# Shaping a minibinder for an SCP2 domain

How can one small protein cover exposed backbone, greasy side chains and acidic groups at once? Backbone needs hydrogen-bond partners, hydrocarbon needs close packing, and charges are costly to bury. That is the problem posed by this site on the SCP2 domain-containing protein of Pacificimonas flava.

Target sequence: MAFDFTALTQTTPVRGLPNWQIRLITAFRVGTMASRVRRDASERLSILLGGDERLRPFRIFVEELGKAWPDPFTVNPPCCAQLSFDEALMLETASLALSGKQDAFHAKLTDMLPLSVRRNLWHISRRLLTDFLKAAH

Starting binder, 78 residues: MSREEVARIAHEELRGNFRLVVAEESDEGIVLTFEDLDTGNKIFLIIPHEMLRSGFGKYFLKQVVREAASEFERLASQ

A model of the two together, with the target as the first chain:
Amino acid sequence: MAFDFTALTQTTPVRGLPNWQIRLITAFRVGTMASRVRRDASERLSILLGGDERLRPFRIFVEELGKAWPDPFTVNPPCCAQLSFDEALMLETASLALSGKQDAFHAKLTDMLPLSVRRNLWHISRRLLTDFLKAAH
Amino acid sequence: MSREEVARIAHEELRGNFRLVVAEESDEGIVLTFEDLDTGNKIFLIIPHEMLRSGFGKYFLKQVVREAASEFERLASQ
């Protein structure tokens, strides 16, 4: 008998995400696209992030995330209804970090990233994302 | 990531309890079939090409192969 587990390879559609995750992924996509075409997206990003003061922390988060990823991060276009697999992982690990679920965060990533990289990703996620995501309360 | 590399990684992830039967290219992705050595039942899994192109593609592959085996063992314990 054969058991089909292909459903395990599906990602959550963007419309199924909590609002703060939609804002984060949209900001990530907009920032990445603007950088590729050398366009300033600061005004759009400020709106998505909830203020100009969040631009620098967000850009640092994106830079540190890129350093942590073992190969280039696949970023979907801003209007794409589906998450890439990298995007889904980034949102899951950010959610675990912001929720303070340290054991789950490390368990998720222990086969993927060395401890020093995981510790840094944990700290940057909590430190750089906390303020602008609290507004979702 | 090549079909051969996918097969090697999947085999290494499951080597204790399963035998890799098939690793075939298809339009949807790479079709993996493993046989559970205890029951003779098959695990069927299509790995999307998009997953394999991802920055964590190797690790997504390992994760989904591991999850498929784990879910199968849960169902088979009935």

All structures and effects here come from comparing computer predictions, and none is measured. Mutations always refer to the binder.

## Trial 1

What do F44M and F60M do together? Phe44, on strand 3, pairs its backbone with target Phe3 and Phe5 and touches Asp4. Phe60, on helix 2, contacts target Phe85, Asp86 and Leu89.

Result: The pair is disfavored by the calculation, and no reliable pose emerges. Losing two rigid rings may loosen packing, but their effects cannot be separated.

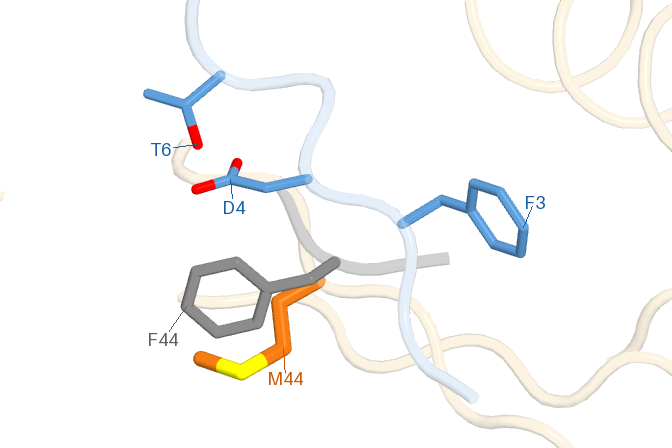
F44M overlaid near target Phe3, Asp4 and Thr6, with the old side chain gray, the new one orange and target residues blue. Here and below, any dashes link polar atoms that lie close in one sampled model; only those that persist from model to model count as bonds in the text.

## Trial 2

What about F44I alone, replacing the ring that lies against target Asp4?

Result: Predicted binding is essentially unchanged. Ile44 keeps the same contacts, and binder Ile46 adds packing on target Thr6. Backbone pairing evidently needs no ring here.

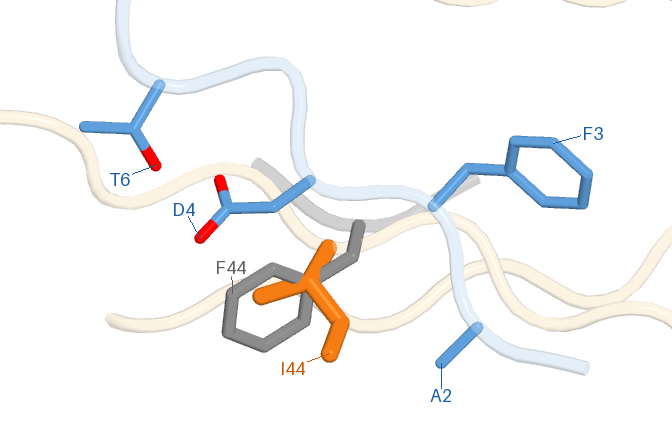
F44I beside target Phe3, Asp4 and Thr6.

## Trial 3

How does K42M fare? Lys42, on strand 3, forms backbone hydrogen bonds with target Met1 and Phe3 and touches Ala2.

Result: The mutation is expected neither to help nor to hurt. Met42 preserves these contacts, none of which calls for a positive charge.

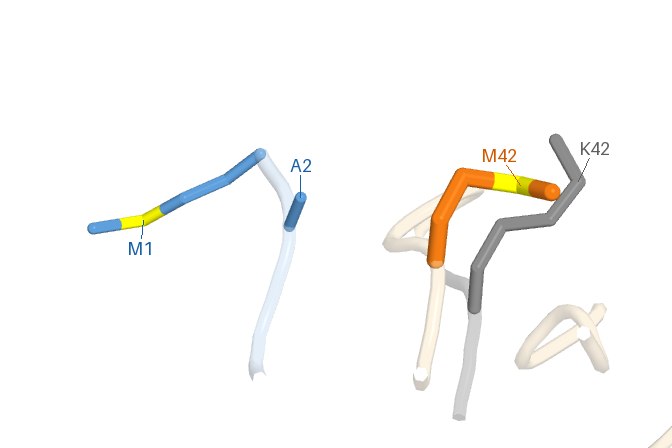
K42M beside target Met1 and Ala2.

## Trial 4

What follows from F44L with F56E? Phe44 pairs with the target's strand. Phe56, on helix 2, nestles among target Trp69, Pro70, Leu89, Met112 and Leu113, its backbone bonding to Asp86.

Result: This variant is expected to be a weaker binder, with no dependable pose. Burying a carboxylate in a greasy pocket is a plausible cause, though Leu44 may contribute.

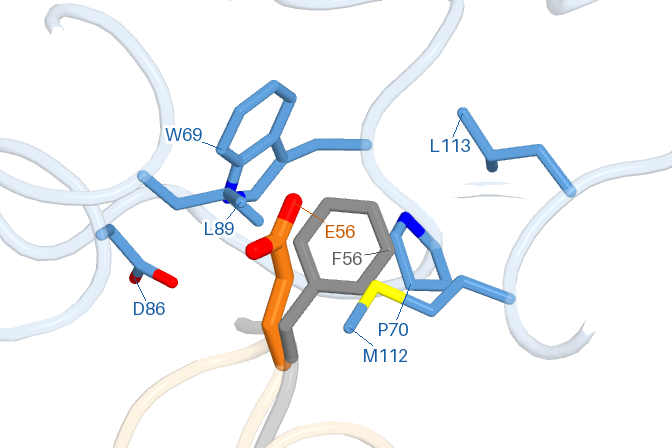
F56E overlaid among target Trp69, Pro70, Leu89 and Met112.

## Trial 5

What does the charge reversal E50R do? Glu50, in the loop after strand 3, rests against target Phe85.

Result: The calculation shows no real preference. Arg50 also touches Phe85, suggesting that this contact tolerates either charge.

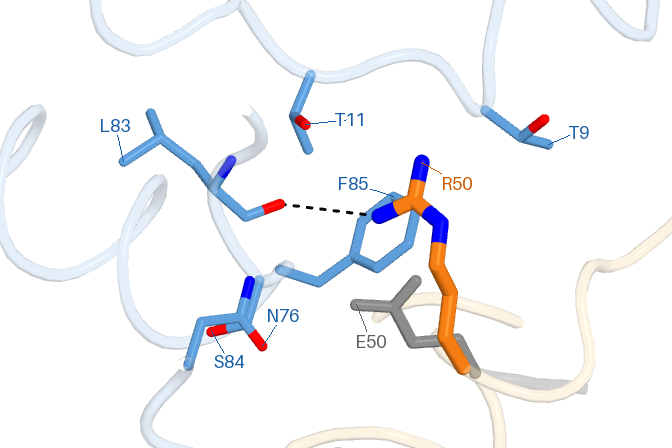
E50R near target Thr9, Ser84 and Phe85.

## Trial 6

How about N41R? Asn41, on strand 3, hydrogen-bonds to the backbone of target Met1 and touches Met1 and Phe3.

Result: Predicted stability stays level. Arg41 retains only the Phe3 contact, so the interactions with Met1 appear dispensable.

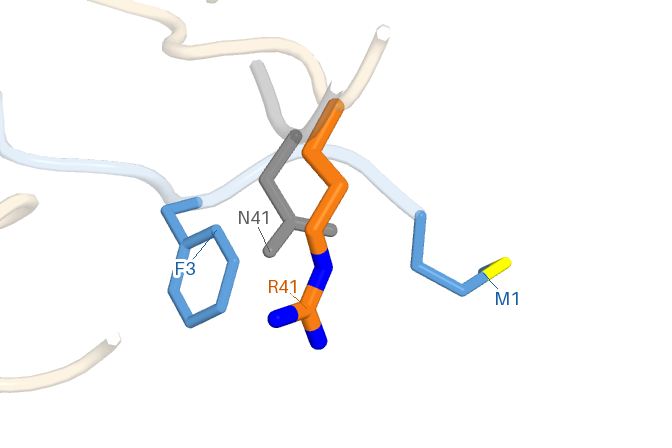
N41R beside target Met1 and Phe3.

## Trial 7

What happens with K42E and E50N? Lys42 pairs with target Met1 and Phe3 and touches Ala2, while Glu50 meets Phe85.

Result: The pair is predicted to stabilize the complex, and this design becomes the running best. Glu42 keeps only the Met1 backbone bond, and Asn50 still touches Phe85. Binder Ile43 shifts from target Phe5 to Phe3, and Asn41 loses contacts. In the binder's loop, Arg53 gains a backbone hydrogen bond to target Thr74, and Ser54 bonds to Asp86. Better loop seating may explain the gain, but neither mutation can be credited alone.

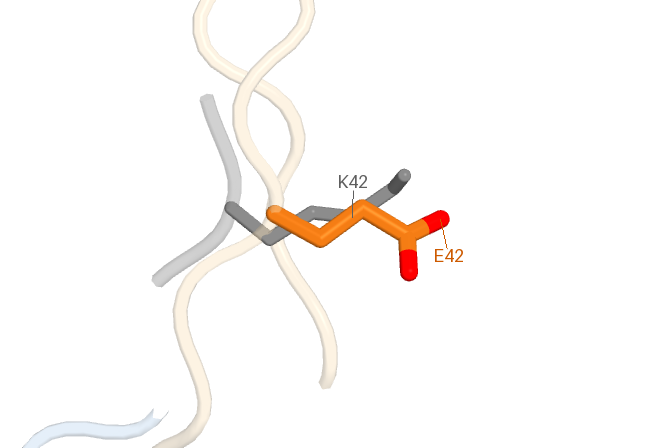
K42E, with the old binder overlaid on the new pose.

## Trial 8

What comes of L45N with E67Y? Leu45, on strand 3, packs against target Phe5, while Glu67, on helix 2, just grazes Leu8.

Result: Together they are expected to hurt. The binder shifts: Asn45 meets target Ala2 and Phe3, bonding to the latter's backbone, and Tyr67 also touches Phe3. Removing leucine's hydrophobic cover from Phe5 may be responsible, though tyrosine could share the blame.

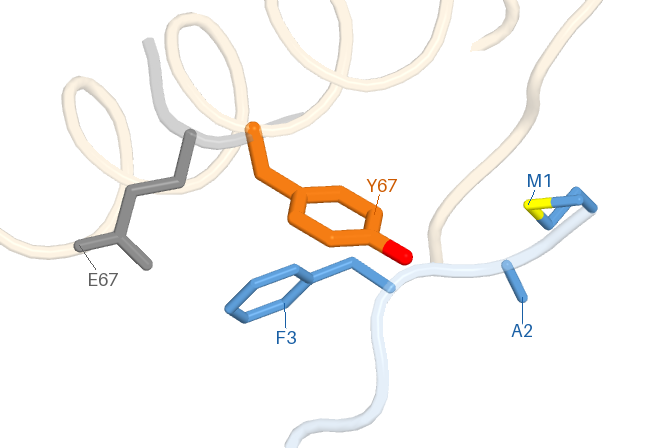
E67Y near target Met1, Ala2 and Phe3, with the two binders overlaid.

## Trial 9

What is the effect of S54K? Ser54, in the loop, hydrogen-bonds to target Asp86.

Result: The variant is expected to be a much weaker binder, and it finds no convincing pose. Although lysine could in principle pair with aspartate, it is probably too long for this spot.

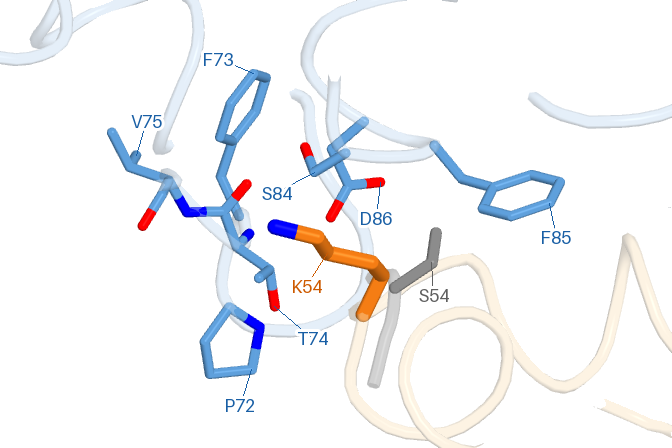
S54K overlaid near target Pro72, Thr74, Phe85 and Asp86.

## Trial 10

How do Y59F and A76V fare? Both lie on helix 2, where Tyr59 touches target Asp111 and Met112 and Ala76 has no lasting target contact.

Result: The calculation rates the pair about level with the running best. Phe59 keeps both contacts and Val76 stays clear of the target, so the tyrosine hydroxyl seems to add little.

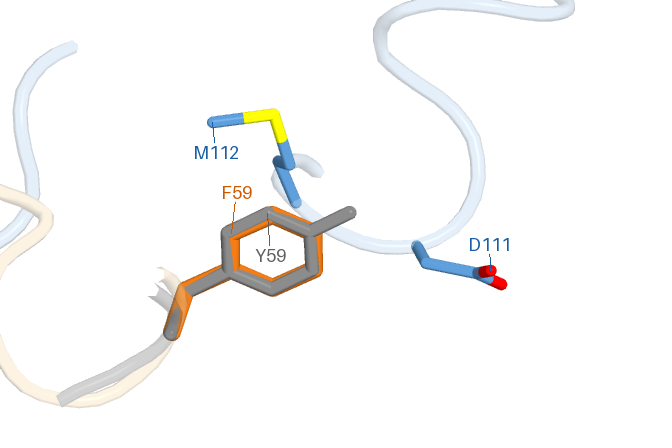
Y59F beside target Asp111 and Met112.

## Trial 11

What if Y59F comes with E42W? Tyr59 lies against target Asp111 and Met112, and Glu42 pairs its backbone with Met1.

Result: This combination is predicted to destabilize the complex. Phe59 keeps its partners and Trp42 adds contacts with target Ala2 and Phe3, while binder Ile43 and Leu75 lose Phe3. Trial 10 casts suspicion on the tryptophan, but the contacts offer no clear explanation.

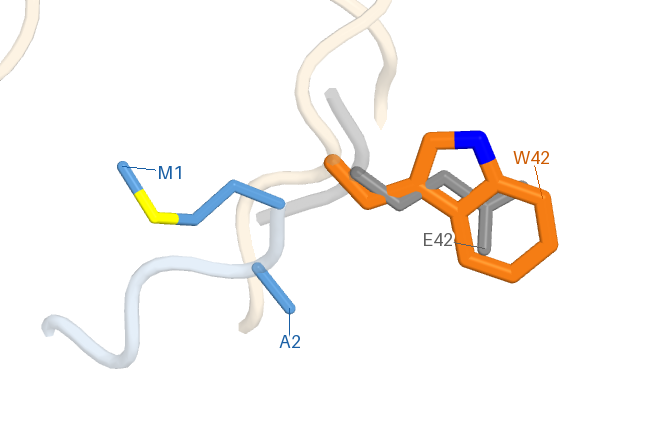
E42W near target Met1 and Ala2, with the two binders overlaid.

## Trial 12

What does E71T do? Glu71, on helix 2, leans on target Phe5.

Result: No appreciable change in binding is predicted. Thr71 still touches Phe5, joined by binder Glu67, so a shorter, uncharged side chain seems sufficient.

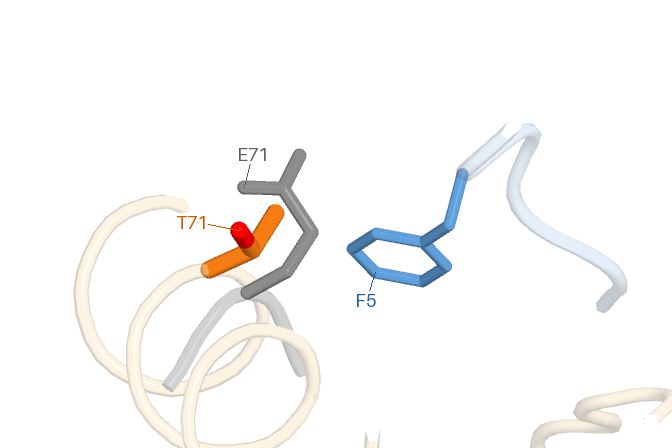
E71T beside target Phe5.

## Trial 13

How does F44I behave in the running best, where Phe44 now touches target Met1 and Ala2?

Result: It is neither favored nor disfavored by the calculation. Ile44 makes no persistent target contact, which suggests that the ring contributes little here.

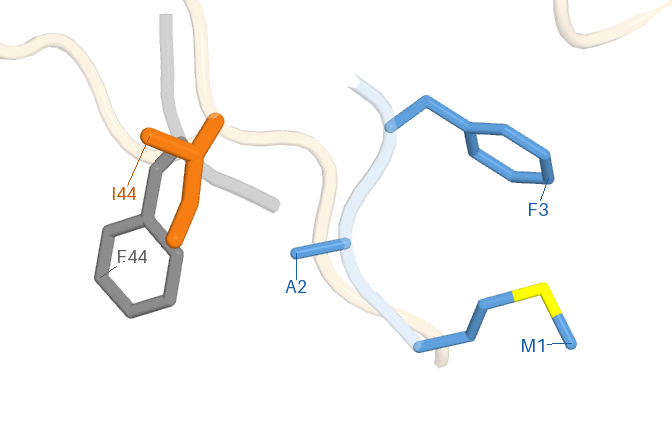
F44I near target Met1, Ala2 and Phe3.

## Trial 14

What about M51I? Met51, in the loop, packs against target Thr9 and Phe85.

Result: The mutation is expected to hurt. Ile51 keeps Phe85 but trades Thr9 for Leu8. Despite new contacts elsewhere, branched isoleucine may fit this gap less well than flexible methionine.

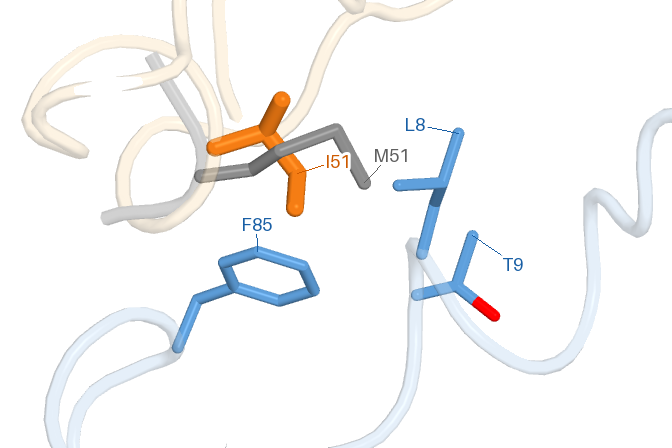
M51I among target Leu8, Thr9 and Phe85.

## Trial 15

What follows from F56M? Phe56 fills the pocket formed by target Trp69, Pro70, Leu89, Met112 and Leu113.

Result: The calculation favors this mutation, which joins K42E and E50N in the running best. Met56 retains those partners and adds a backbone hydrogen bond to target Asp86. Binder Gly55 pairs with target Asp71, while Arg53 and Ser54 lose their bonds from trial 7. A pliable hydrophobic chain may let the neighboring backbone settle better.

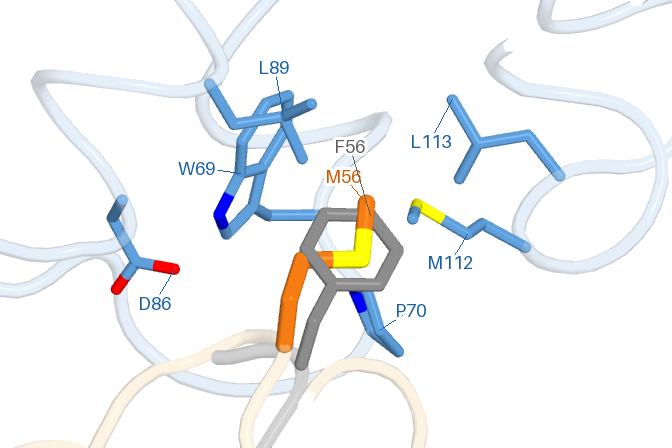
F56M among target Trp69, Pro70, Asp86, Leu89 and Met112.

## Trial 16

How does S54A fare? Ser54 now only brushes target Pro72, Thr74, Phe85 and Asp86.

Result: The variant is expected to be a stronger binder and is kept. Ala54 merely grazes target Asp71, but binder Arg53 gains salt bridges to Asp71 and Asp86 as Gly55 loses several backbone bonds. Shedding a hydroxyl that has no partner may let the loop rearrange.

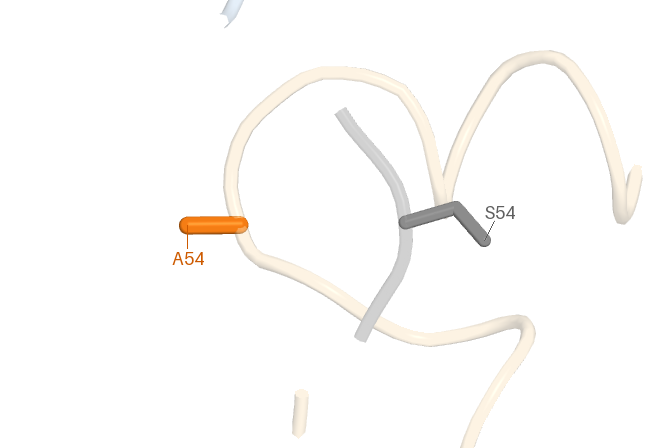
S54A, with the old binder overlaid on the new pose.

## What does this target want?

The best design carries K42E, E50N, S54A and F56M. It is predicted to bind far better than the starting design, with a confidently modelled interface.

Final sequence: MSREEVARIAHEELRGNFRLVVAEESDEGIVLTFEDLDTGNEIFLIIPHNMLRAGMGKYFLKQVVREAASEFERLASQ

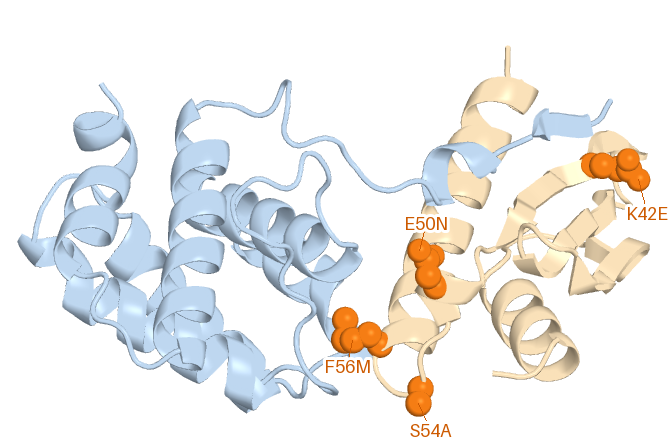
The final complex, with the target pale blue, the binder pale orange and the mutated side chains as orange spheres.

The predictions favor a binder strand, around Glu42 and Phe44, that pairs its backbone with target Met1, Phe3 and Phe5. Hydrophobic binder residues Ile43, Leu45, Ala68, Phe72 and Leu75 enclose target Phe5. Binder positions 41, 50 and 71 each accept more than one polar side chain.

Across the rest of the site, the favored binder has methionine at 51 against target Thr9 and Phe85, and a flexible hydrophobic residue at 56 against Trp69, Pro70 and Met112. Its Phe60 covers target Phe85 and Leu89. A small residue at 54 suits the loop, while binder Arg53 meets target Asp71 and Asp86, and Arg66 meets Asp111.

The predictions argue against lysine at binder position 54 and isoleucine at 51. With less certainty, since these come only in pairs, they also discourage charge at 56, a polar residue at 45, tryptophan at 42 and replacing the ring at 60.